Editing a nanobody against a DUF2624 protein

The target is a DUF2624 domain-containing protein from a Bacillota bacterium: MMNDMYALFISTLTPETAIKLAKKYGVNFTMEEAKIIVPFIKAHKNELKKENKAKLMAEGKKVVAPETYRKIEQLINRVM

The starting binder is a nanobody, numbered sequentially along its chain: QVQLVESGGGSVQAGGSLRLSCAASGVLFRILLMGWFRQAPGKQREFVAAIFVVLGIAYYADSVKGRFTITRDNAKNTMYLQMDSLKPEDTAVYYCNALTFTRGDWFYDYWGQGTQVTVSS

Backbone model:
């Protein structure tokens, strides 16, 4: 039950939704960036926890451009 | 912190309608989804409906699809559940939920205290 909203959020996340969420927090992703970020998030759905932050950021750095990585850091800093 | 207050519950005859409200207060900036769950006596809490706050896209359990409509008033930070064509099996305590992204736990759920909906045949 307590996992139902999280599971729903992850399963329904799309590149379009991700762009609009990030924009609410002042970060603008392109569609091309979001099409990389969203599958990464879904692939790691069981690891999106504070104790895995360093690991996830390191793995994310390998799959996105440096500019995209900086935007991800900016987003995380604003919501955290 | 986020606080959620439900209202609008009550008793109605089968076929009738009710409108539930959930007002959110506190640190609203981090809310990703809001939704409704329900729990009938002796049963596990089950998903009813959710709304993606930014886009207003709604998701429904199959048992309520076509009968229930979830909406949100962004200006009032209030979520609504319009319940039409109510059936006795809709009788339950309805709980508002908000999924947030927080620094401490990354994803964290806030719950209201619940509002009773009773549908008599």
């Amino acid at each position: 039950m307590m996992n139902d909203m999280y599971a729903l959020f992850i399963s329904t996340l799309t590149p379009e939704t991700a762009i609009k969420l990030a924009k609410k927090y002042g970060v603008n992703f392109t569609m091309e960036e979001a099409k990389i970020i969203v599958p990464f998030i879904k692939a790691h759905k069981n690891e999106l926890k504070k104790e895995n932050k360093a690991k996830l950021m390191a793995e994310g750095k390998k799959v996105v451009a440096p500019e995209t990585y900086r935007k991800i850091e900016q987003l995380i800093n604003r919501v955290m | 912190q986020v606080q959620l207050v439900e209202s609008g519950g009550g008793s109605v005859q089968a076929g009738g309608s009710l409108r539930l409200s959930c007002a959110a207060s506190g640190v609203l900036f981090r809310i990703l989804l809001m939704g409704w769950f329900r729990q009938a006596p002796g049963k596990q809490r089950e998903f009813v409906a959710a709304i993606f706050v930014v886009l207003g896209i709604a998701y429904y359990a199959d048992s309520v699809k076509g009968r229930f409509t979830i909406t949100r008033d962004n200006a009032k930070n209030t979520m609504y559940l319009q319940m039409d064509s109510l059936k006795p099996e809709d009788t339950a305590v309805y709980y508002c939920n908000a999924l947030t992204f927080t620094r401490g736990d990354w994803f964290y759920d806030y719950w209201g205290q619940g509002t009773q909906v009773t549908v008599s045949s």

The site is mostly helical. The target's Met5, Tyr6, Leu8 and Phe9 form a hydrophobic patch, met by the nanobody's three CDR loops and part of its framework. CDR1 and CDR2 also reach the target's Thr17 to Tyr25 stretch, while CDR3 meets its Leu48 to Leu56 region and terminal Val79 and Met80. All structures and outcomes here are computed, not measured.

The first candidate is Leu33→Trp/Leu55→Tyr. Leu33, in CDR1, rests on the target's Met5, Leu8 and Phe9, and Leu55, in CDR2, on its Thr17 and Lys20. The variant is predicted to bind far less tightly than the starting design, which remains the running best. Both new rings keep those partners, and Trp33 adds target Thr12. Crowding at either position may outweigh the added contact.

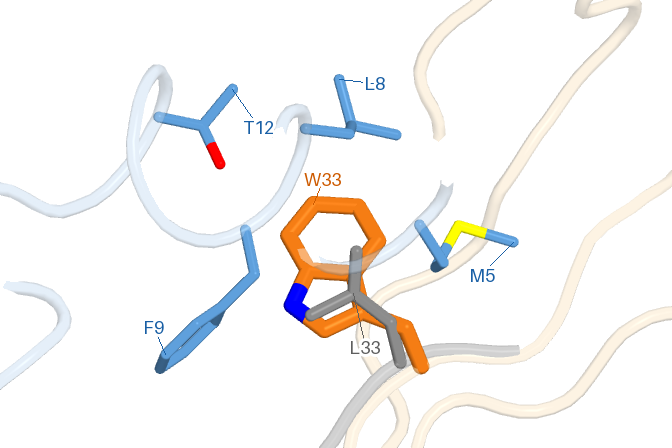
Leu33→Trp beside target Met5, Leu8, Phe9 and Thr12, with the old side chain gray, the new one orange and target residues blue. Only one of the repeated predictions is pictured each time, with dashes for its possible hydrogen bonds; the text goes by what most predictions agree on, which may be fewer bonds.

Next comes Leu99→Ala/Phe101→Leu in CDR3. Leu99 lies against the target's Met5, Tyr6 and Phe9, and Phe101 against its Val79 and Met80. Versus the running best, predicted binding is weaker. Ala99 reaches only target Met5 and Leu101 only Val79, so lost hydrophobic packing is the likely cost.

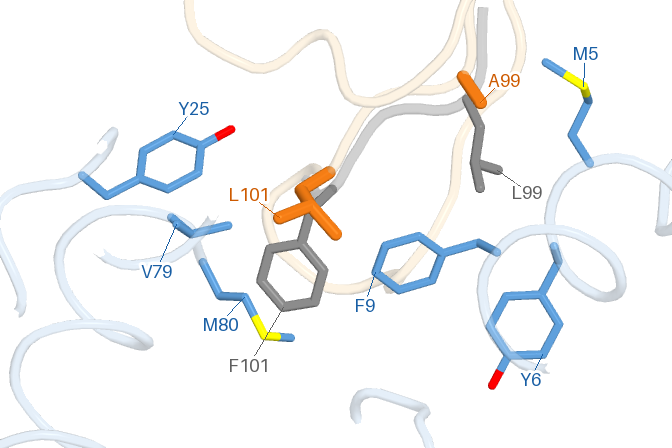
Leu99→Ala/Phe101→Leu with target Met5, Tyr6, Phe9, Val79 and Met80.

Tyr59→Phe/Phe101→Ala changes a CDR2 tyrosine touching target Leu8 and Thr12, along with the ring on target Val79 and Met80. Once these edits are introduced, the modelled interaction stays about the same, and they are not kept. Phe59 retains target Thr12, while Ala101 only grazes its partners. The binder's Phe52 picks up target Thr12 and its Phe107 picks up Met80, which may compensate.

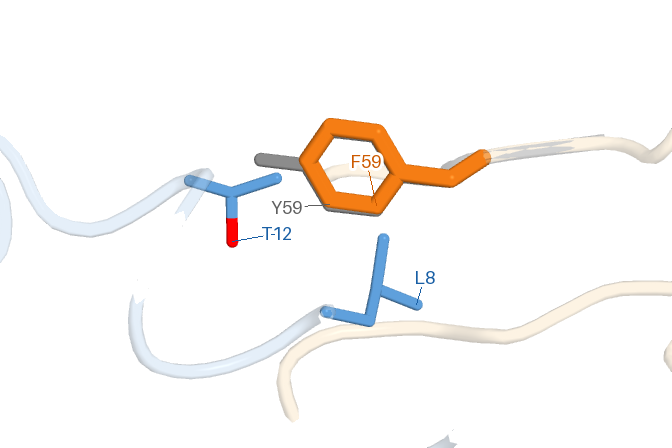
Tyr59→Phe with target Leu8 and Thr12.

Leu33→Ala/Arg103→Trp shortens the leucine on target Met5, Leu8 and Phe9 and replaces a CDR3 arginine on target Met80. The variant is expected to bind about as well as the running best, which stays in place. Ala33 keeps only target Met5. Trp103 lies against target Lys53, Met57 and Ile76, with a backbone hydrogen bond to Lys53, while the binder's Asp109 comes near the like-charged target Asp4. The edits could each be neutral, or they could cancel.

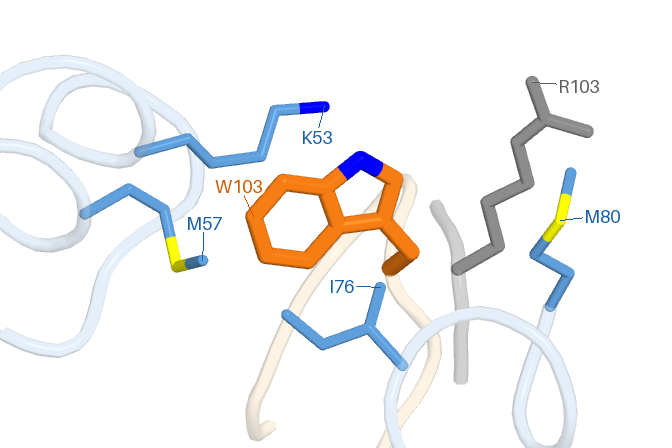
Arg103→Trp with target Lys53, Met57, Ile76 and Met80.

In Gly35→Tyr/Phe107→Tyr, the original CDR1 glycine just brushes target Met5, and the CDR3 phenylalanine sits against target Tyr6, Phe9 and Leu48. Compared with the running best, computed binding is far weaker. The complex cannot be placed reliably, so there are no contacts to explain this. One guess is that a tyrosine has no room where the glycine was.

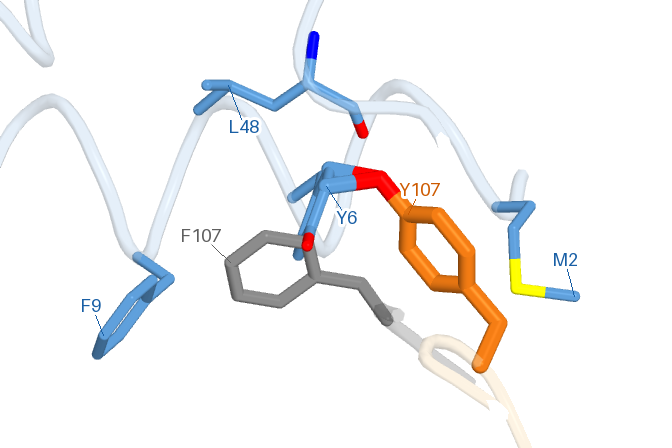
Phe107→Tyr with target Met2, Tyr6, Phe9 and Leu48.

Leu33→Ala/Leu55→Ser shrinks two leucines, the first on target Met5, Leu8 and Phe9, the second on target Thr17 and Lys20. With these edits, the predicted interaction strengthens, and this becomes the running best. Both new side chains hardly reach the target, but other binder residues gain: Leu32 meets target Leu21, Phe52 meets target Leu8, and the Phe29 backbone hydrogen-bonds to target Lys24. Less bulk may let the loops settle closer, though neither edit is tested alone.

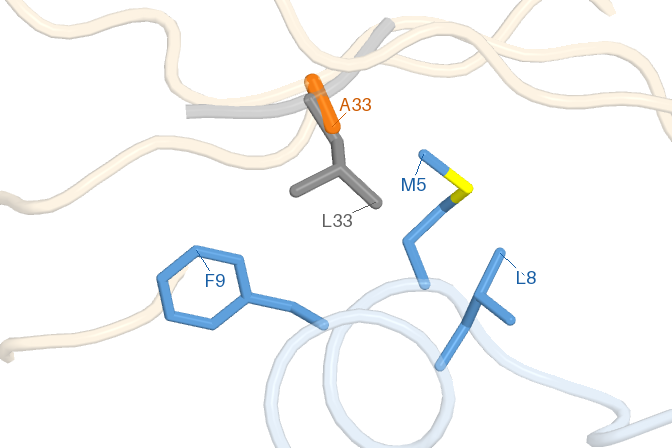
Leu33→Ala with target Met5, Leu8 and Phe9.

On that background comes Phe29→Leu/Phe101→Gln. Phe29, in CDR1, leans on target Tyr25 and hydrogen-bonds through its backbone to Lys24 and Tyr25, while Phe101 covers target Val79 and Met80. The variant is predicted to bind less tightly than the running best. Leu29 has no lasting contact, and the binder's Leu32 leaves target Phe9 and Leu21. Gln101 hydrogen-bonds to the target's Val79 backbone, apparently too little to offset a loosened CDR1.

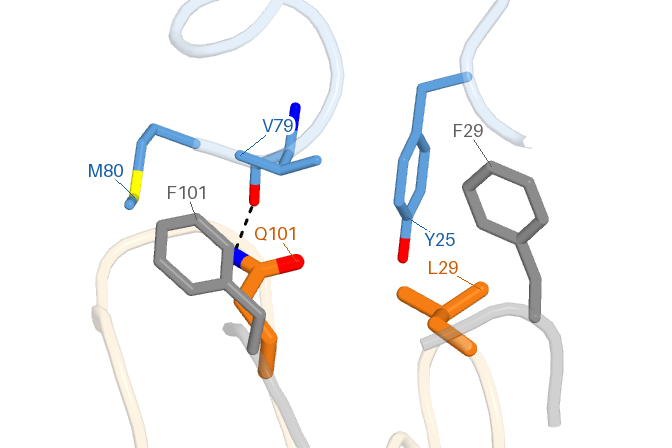
Phe29→Leu/Phe101→Gln with target Tyr25, Val79 and Met80.

Tyr59→Leu/Phe101→Tyr again alters the residue on target Leu8 and Thr12 and the one on target Val79 and Met80. Against the running best, modelled binding is far weaker. Leu59 keeps its partners. Tyr101 trades target Met80 for packing and a hydrogen bond with Tyr25, which the binder's Phe29 ring stops touching. The new tyrosine may compete with CDR1, although the contacts hardly explain so large a drop.

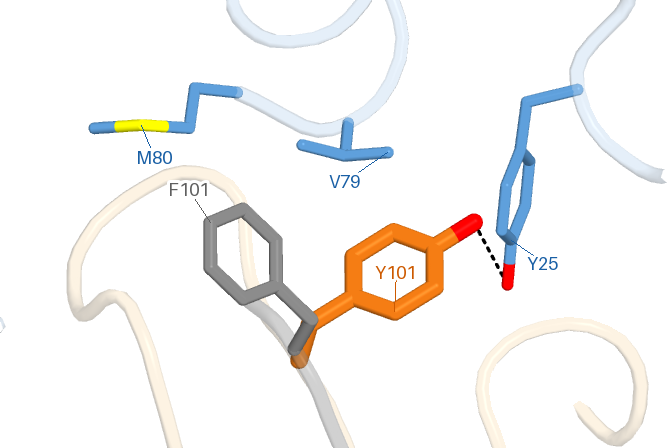
Phe101→Tyr with target Tyr25, Val79 and Met80.

Phe29→Asp/Phe52→Ile removes the CDR1 ring on target Tyr25 and the CDR2 ring on target Leu8 and Phe9. Once both edits are in, the computed interaction strengthens, and they join Ala33 and Ser55 in the running best. Asp29 gives up the packing and the bond to target Lys24 but keeps its backbone bond to Tyr25. Ile52 holds the same partners, and the binder's Ala33 now rests on target Met5. A compact branched side chain may fit this patch better, or the aspartate may suit the nearby lysine's charge.

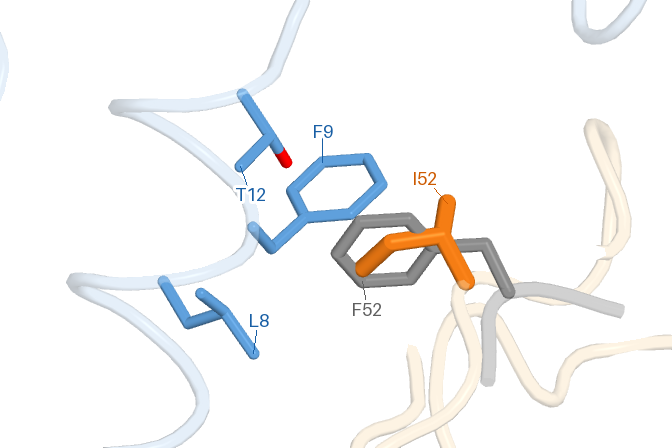
Phe52→Ile with target Leu8, Phe9 and Thr12.

The next candidate is Asp29→Val/Tyr59→Gln. Asp29 bonds through its backbone to target Tyr25, and Tyr59 spans target Leu8 and Thr12. The variant is expected to bind less tightly than the running best. Val29 preserves the backbone bond, but Gln59 loses target Thr12, and the binder's Ala33 slips off target Met5. Thinner packing or the missing negative charge could be responsible.

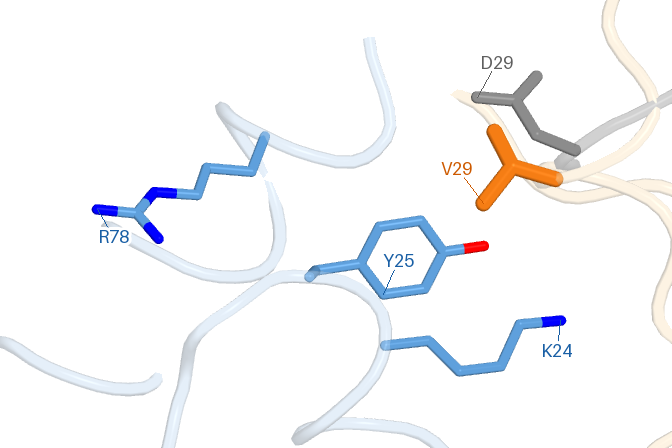
Asp29→Val with target Lys24, Tyr25 and Arg78.

Ile52→Tyr/Leu99→Tyr concerns the hydrophobic patch, where Ile52 touches target Leu8 and Phe9, and Leu99 touches target Met5, Tyr6 and Phe9. Versus the running best, predicted binding is far weaker. Tyr52 hydrogen-bonds to target Thr12 and the Leu8 backbone, and Tyr99 keeps the leucine's partners. However, the binder's Ala33 and Asn97 both lose target Met5, suggesting that the added bulk props the surfaces apart.

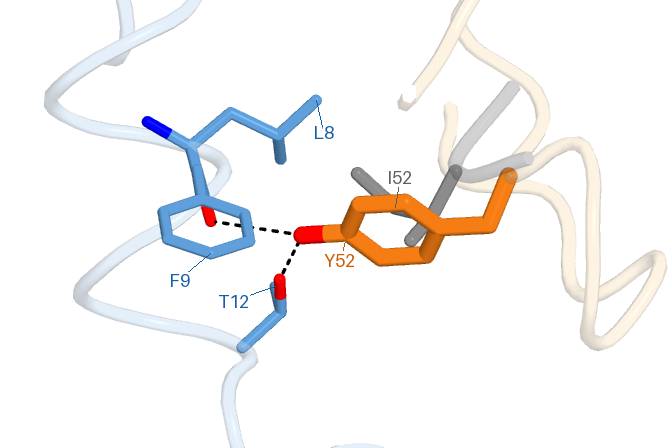
Ile52→Tyr with target Leu8, Phe9 and Thr12.

Leu32→Ile/Phe107→Val changes a CDR1 leucine bridging target Phe9 and Leu21, and the CDR3 ring on target Tyr6, Phe9 and Leu48. With this pair introduced, the modelled interaction weakens. Ile32 retains only target Phe9 and Val107 only Tyr6, and the binder's Ile52 also loses Phe9. Both replacements are hydrophobic, so reach and shape probably matter here.

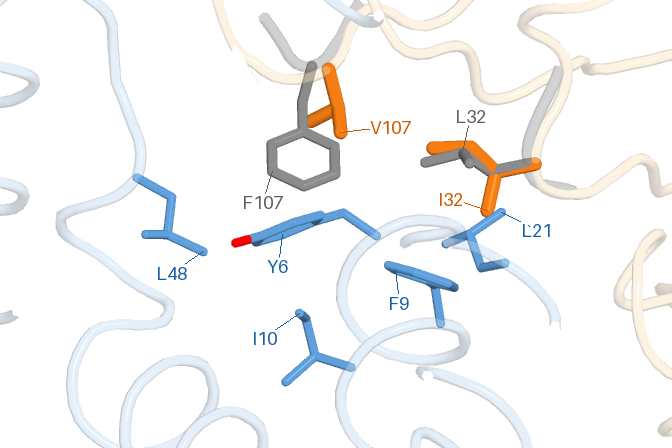
Leu32→Ile/Phe107→Val with target Tyr6, Phe9, Leu21 and Leu48.

Val54→Pro/Tyr59→Arg stays within CDR2, where Val54 nestles against target Thr17, Lys20 and Leu21, and Tyr59 against target Leu8 and Thr12. The variant is predicted to bind less tightly than the running best. Pro54 touches only target Leu21 and Arg59 only Leu8. Reduced packing is a plausible cause, and proline may also constrain the loop.

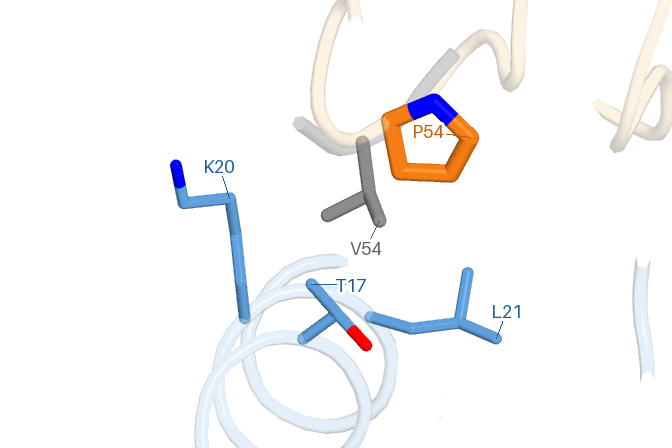
Val54→Pro with target Thr17, Lys20 and Leu21.

Leu32→Ser/Ala33→Gly trims neighbors in CDR1. Leu32 contacts target Phe9 and Leu21, and Ala33 contacts target Met5. Relative to the running best, computed binding is weaker. Ser32 loses target Leu21, and Gly33 merely skims Met5. The pair probably removes useful nonpolar surface, and glycine may make the loop floppier.

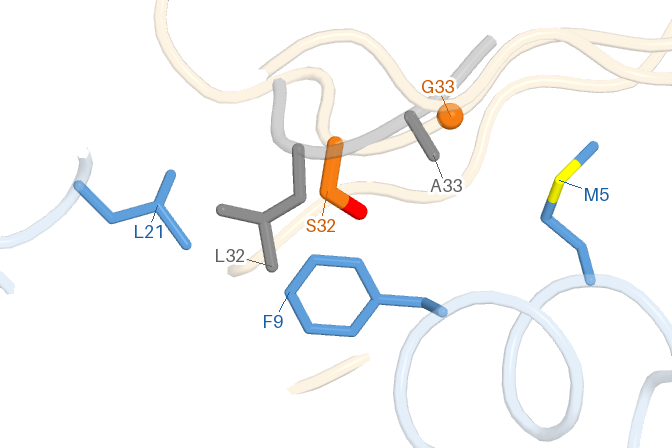
Leu32→Ser/Ala33→Gly with target Met5, Phe9 and Leu21.

Ala50→Trp/Val54→Trp enlarges two CDR2 residues, the alanine on target Met5 and the valine on target Thr17, Lys20 and Leu21. Once the tryptophans are in, the predicted interaction weakens sharply. Both reach target Phe9, and Trp50 also spreads onto Leu8 and Thr12, while the binder's Ile52 loses Leu8 and Phe9. The large rings seem to displace packing that already fits.

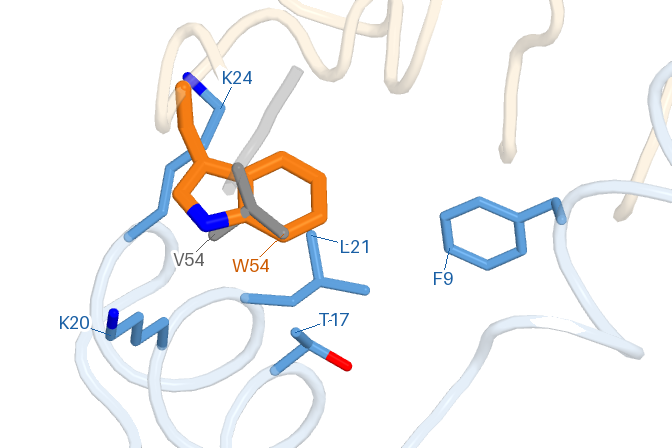
Val54→Trp with target Phe9, Thr17, Lys20 and Leu21.

Ile52→Arg/Tyr59→Val replaces the isoleucine on target Leu8 and Phe9 and the tyrosine on target Leu8 and Thr12. The variant is expected to bind about as well as the running best, and is not carried forward. Arg52 runs along target Phe9, Thr12, Leu13 and Thr17, hydrogen-bonding to Thr12 and the Phe9 backbone. Val59 makes only glancing contact, so gains at one position may balance losses at the other.

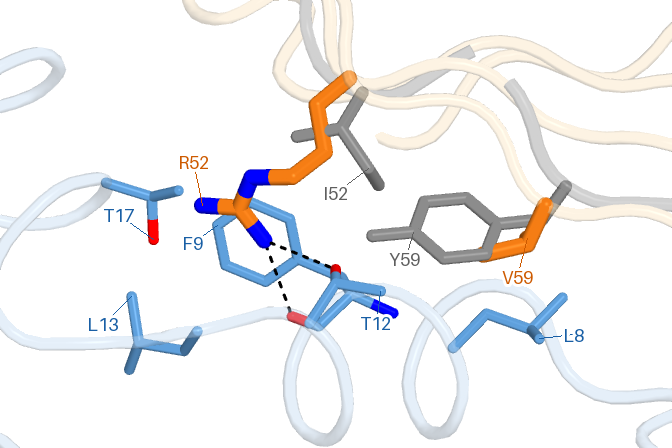
Ile52→Arg/Tyr59→Val with target Leu8, Phe9, Thr12, Leu13 and Thr17.

Thr100→Ala/Phe101→Ile edits CDR3, where neither old residue holds a stable target contact in the running best. Against that design, predicted binding is tighter, and both edits are kept. Ala100 still has no regular partner, but Ile101 tucks against target Tyr25, Val79 and Met80. The binder's Arg103 gains a hydrogen bond to the target's Arg78 backbone, and Phe107 trades target Phe9 for Met80. Renewed packing at the target's C-terminus is a likely reason, though Ala100 could contribute through loop shape.

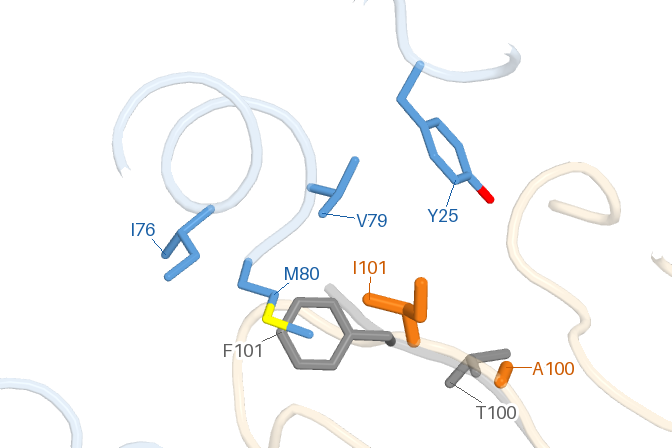
Thr100→Ala/Phe101→Ile with target Tyr25, Ile76, Val79 and Met80.

The best design overall therefore carries Phe29→Asp/Leu33→Ala/Phe52→Ile/Leu55→Ser/Thr100→Ala/Phe101→Ile. Its interface is modelled with confidence, and it is predicted to bind far more tightly than the start.

Its sequence is: QVQLVESGGGSVQAGGSLRLSCAASGVLDRILAMGWFRQAPGKQREFVAAIIVVSGIAYYADSVKGRFTITRDNAKNTMYLQMDSLKPEDTAVYYCNALAITRGDWFYDYWGQGTQVTVSS

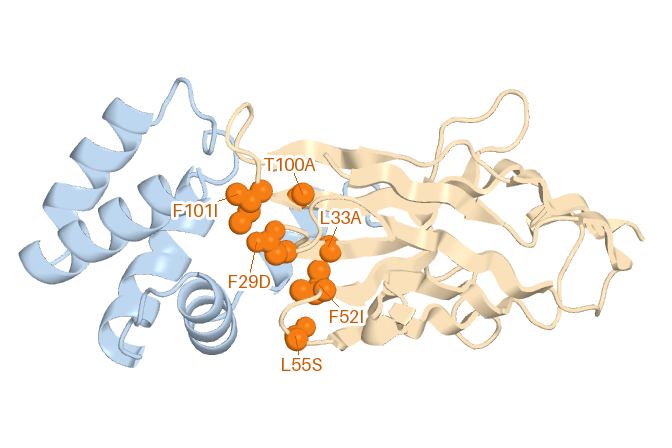
The final complex, with the target pale blue, the binder pale orange and side chains that differ from the start as orange spheres.

The predictions favor a binder that covers the target's Met5, Tyr6, Leu8 and Phe9 with closely fitting hydrophobic side chains. In the binder, that means small Ala33 and Ala50 and medium-sized Ile52 and Leu99, supported by aromatic Phe37, Phe47, Tyr59 and Phe107. Arginine at 52 is tolerated alongside valine at 59. The binder's Leu32 and Val54 extend the packing to target Leu21, with a small serine at 55.

Around that core, the favored design holds target Lys24 and Tyr25 through the backbone of Asp29 and covers the C-terminus with branched Ile101. The binder's Arg30 and Arg103 hydrogen-bond to the target backbone there, and its Trp106, never edited, spans the target's Leu48 to Leu56 region.

Because the edits come in pairs, lessons about single positions remain inferences. Still, the predictions disfavor cutting back the binder's Leu32, Leu99 or Phe107, and every large predicted loss involves a new tryptophan or tyrosine. Above all, they argue against adding bulky rings over the target's hydrophobic patch, even when those rings bring new contacts or hydrogen bonds.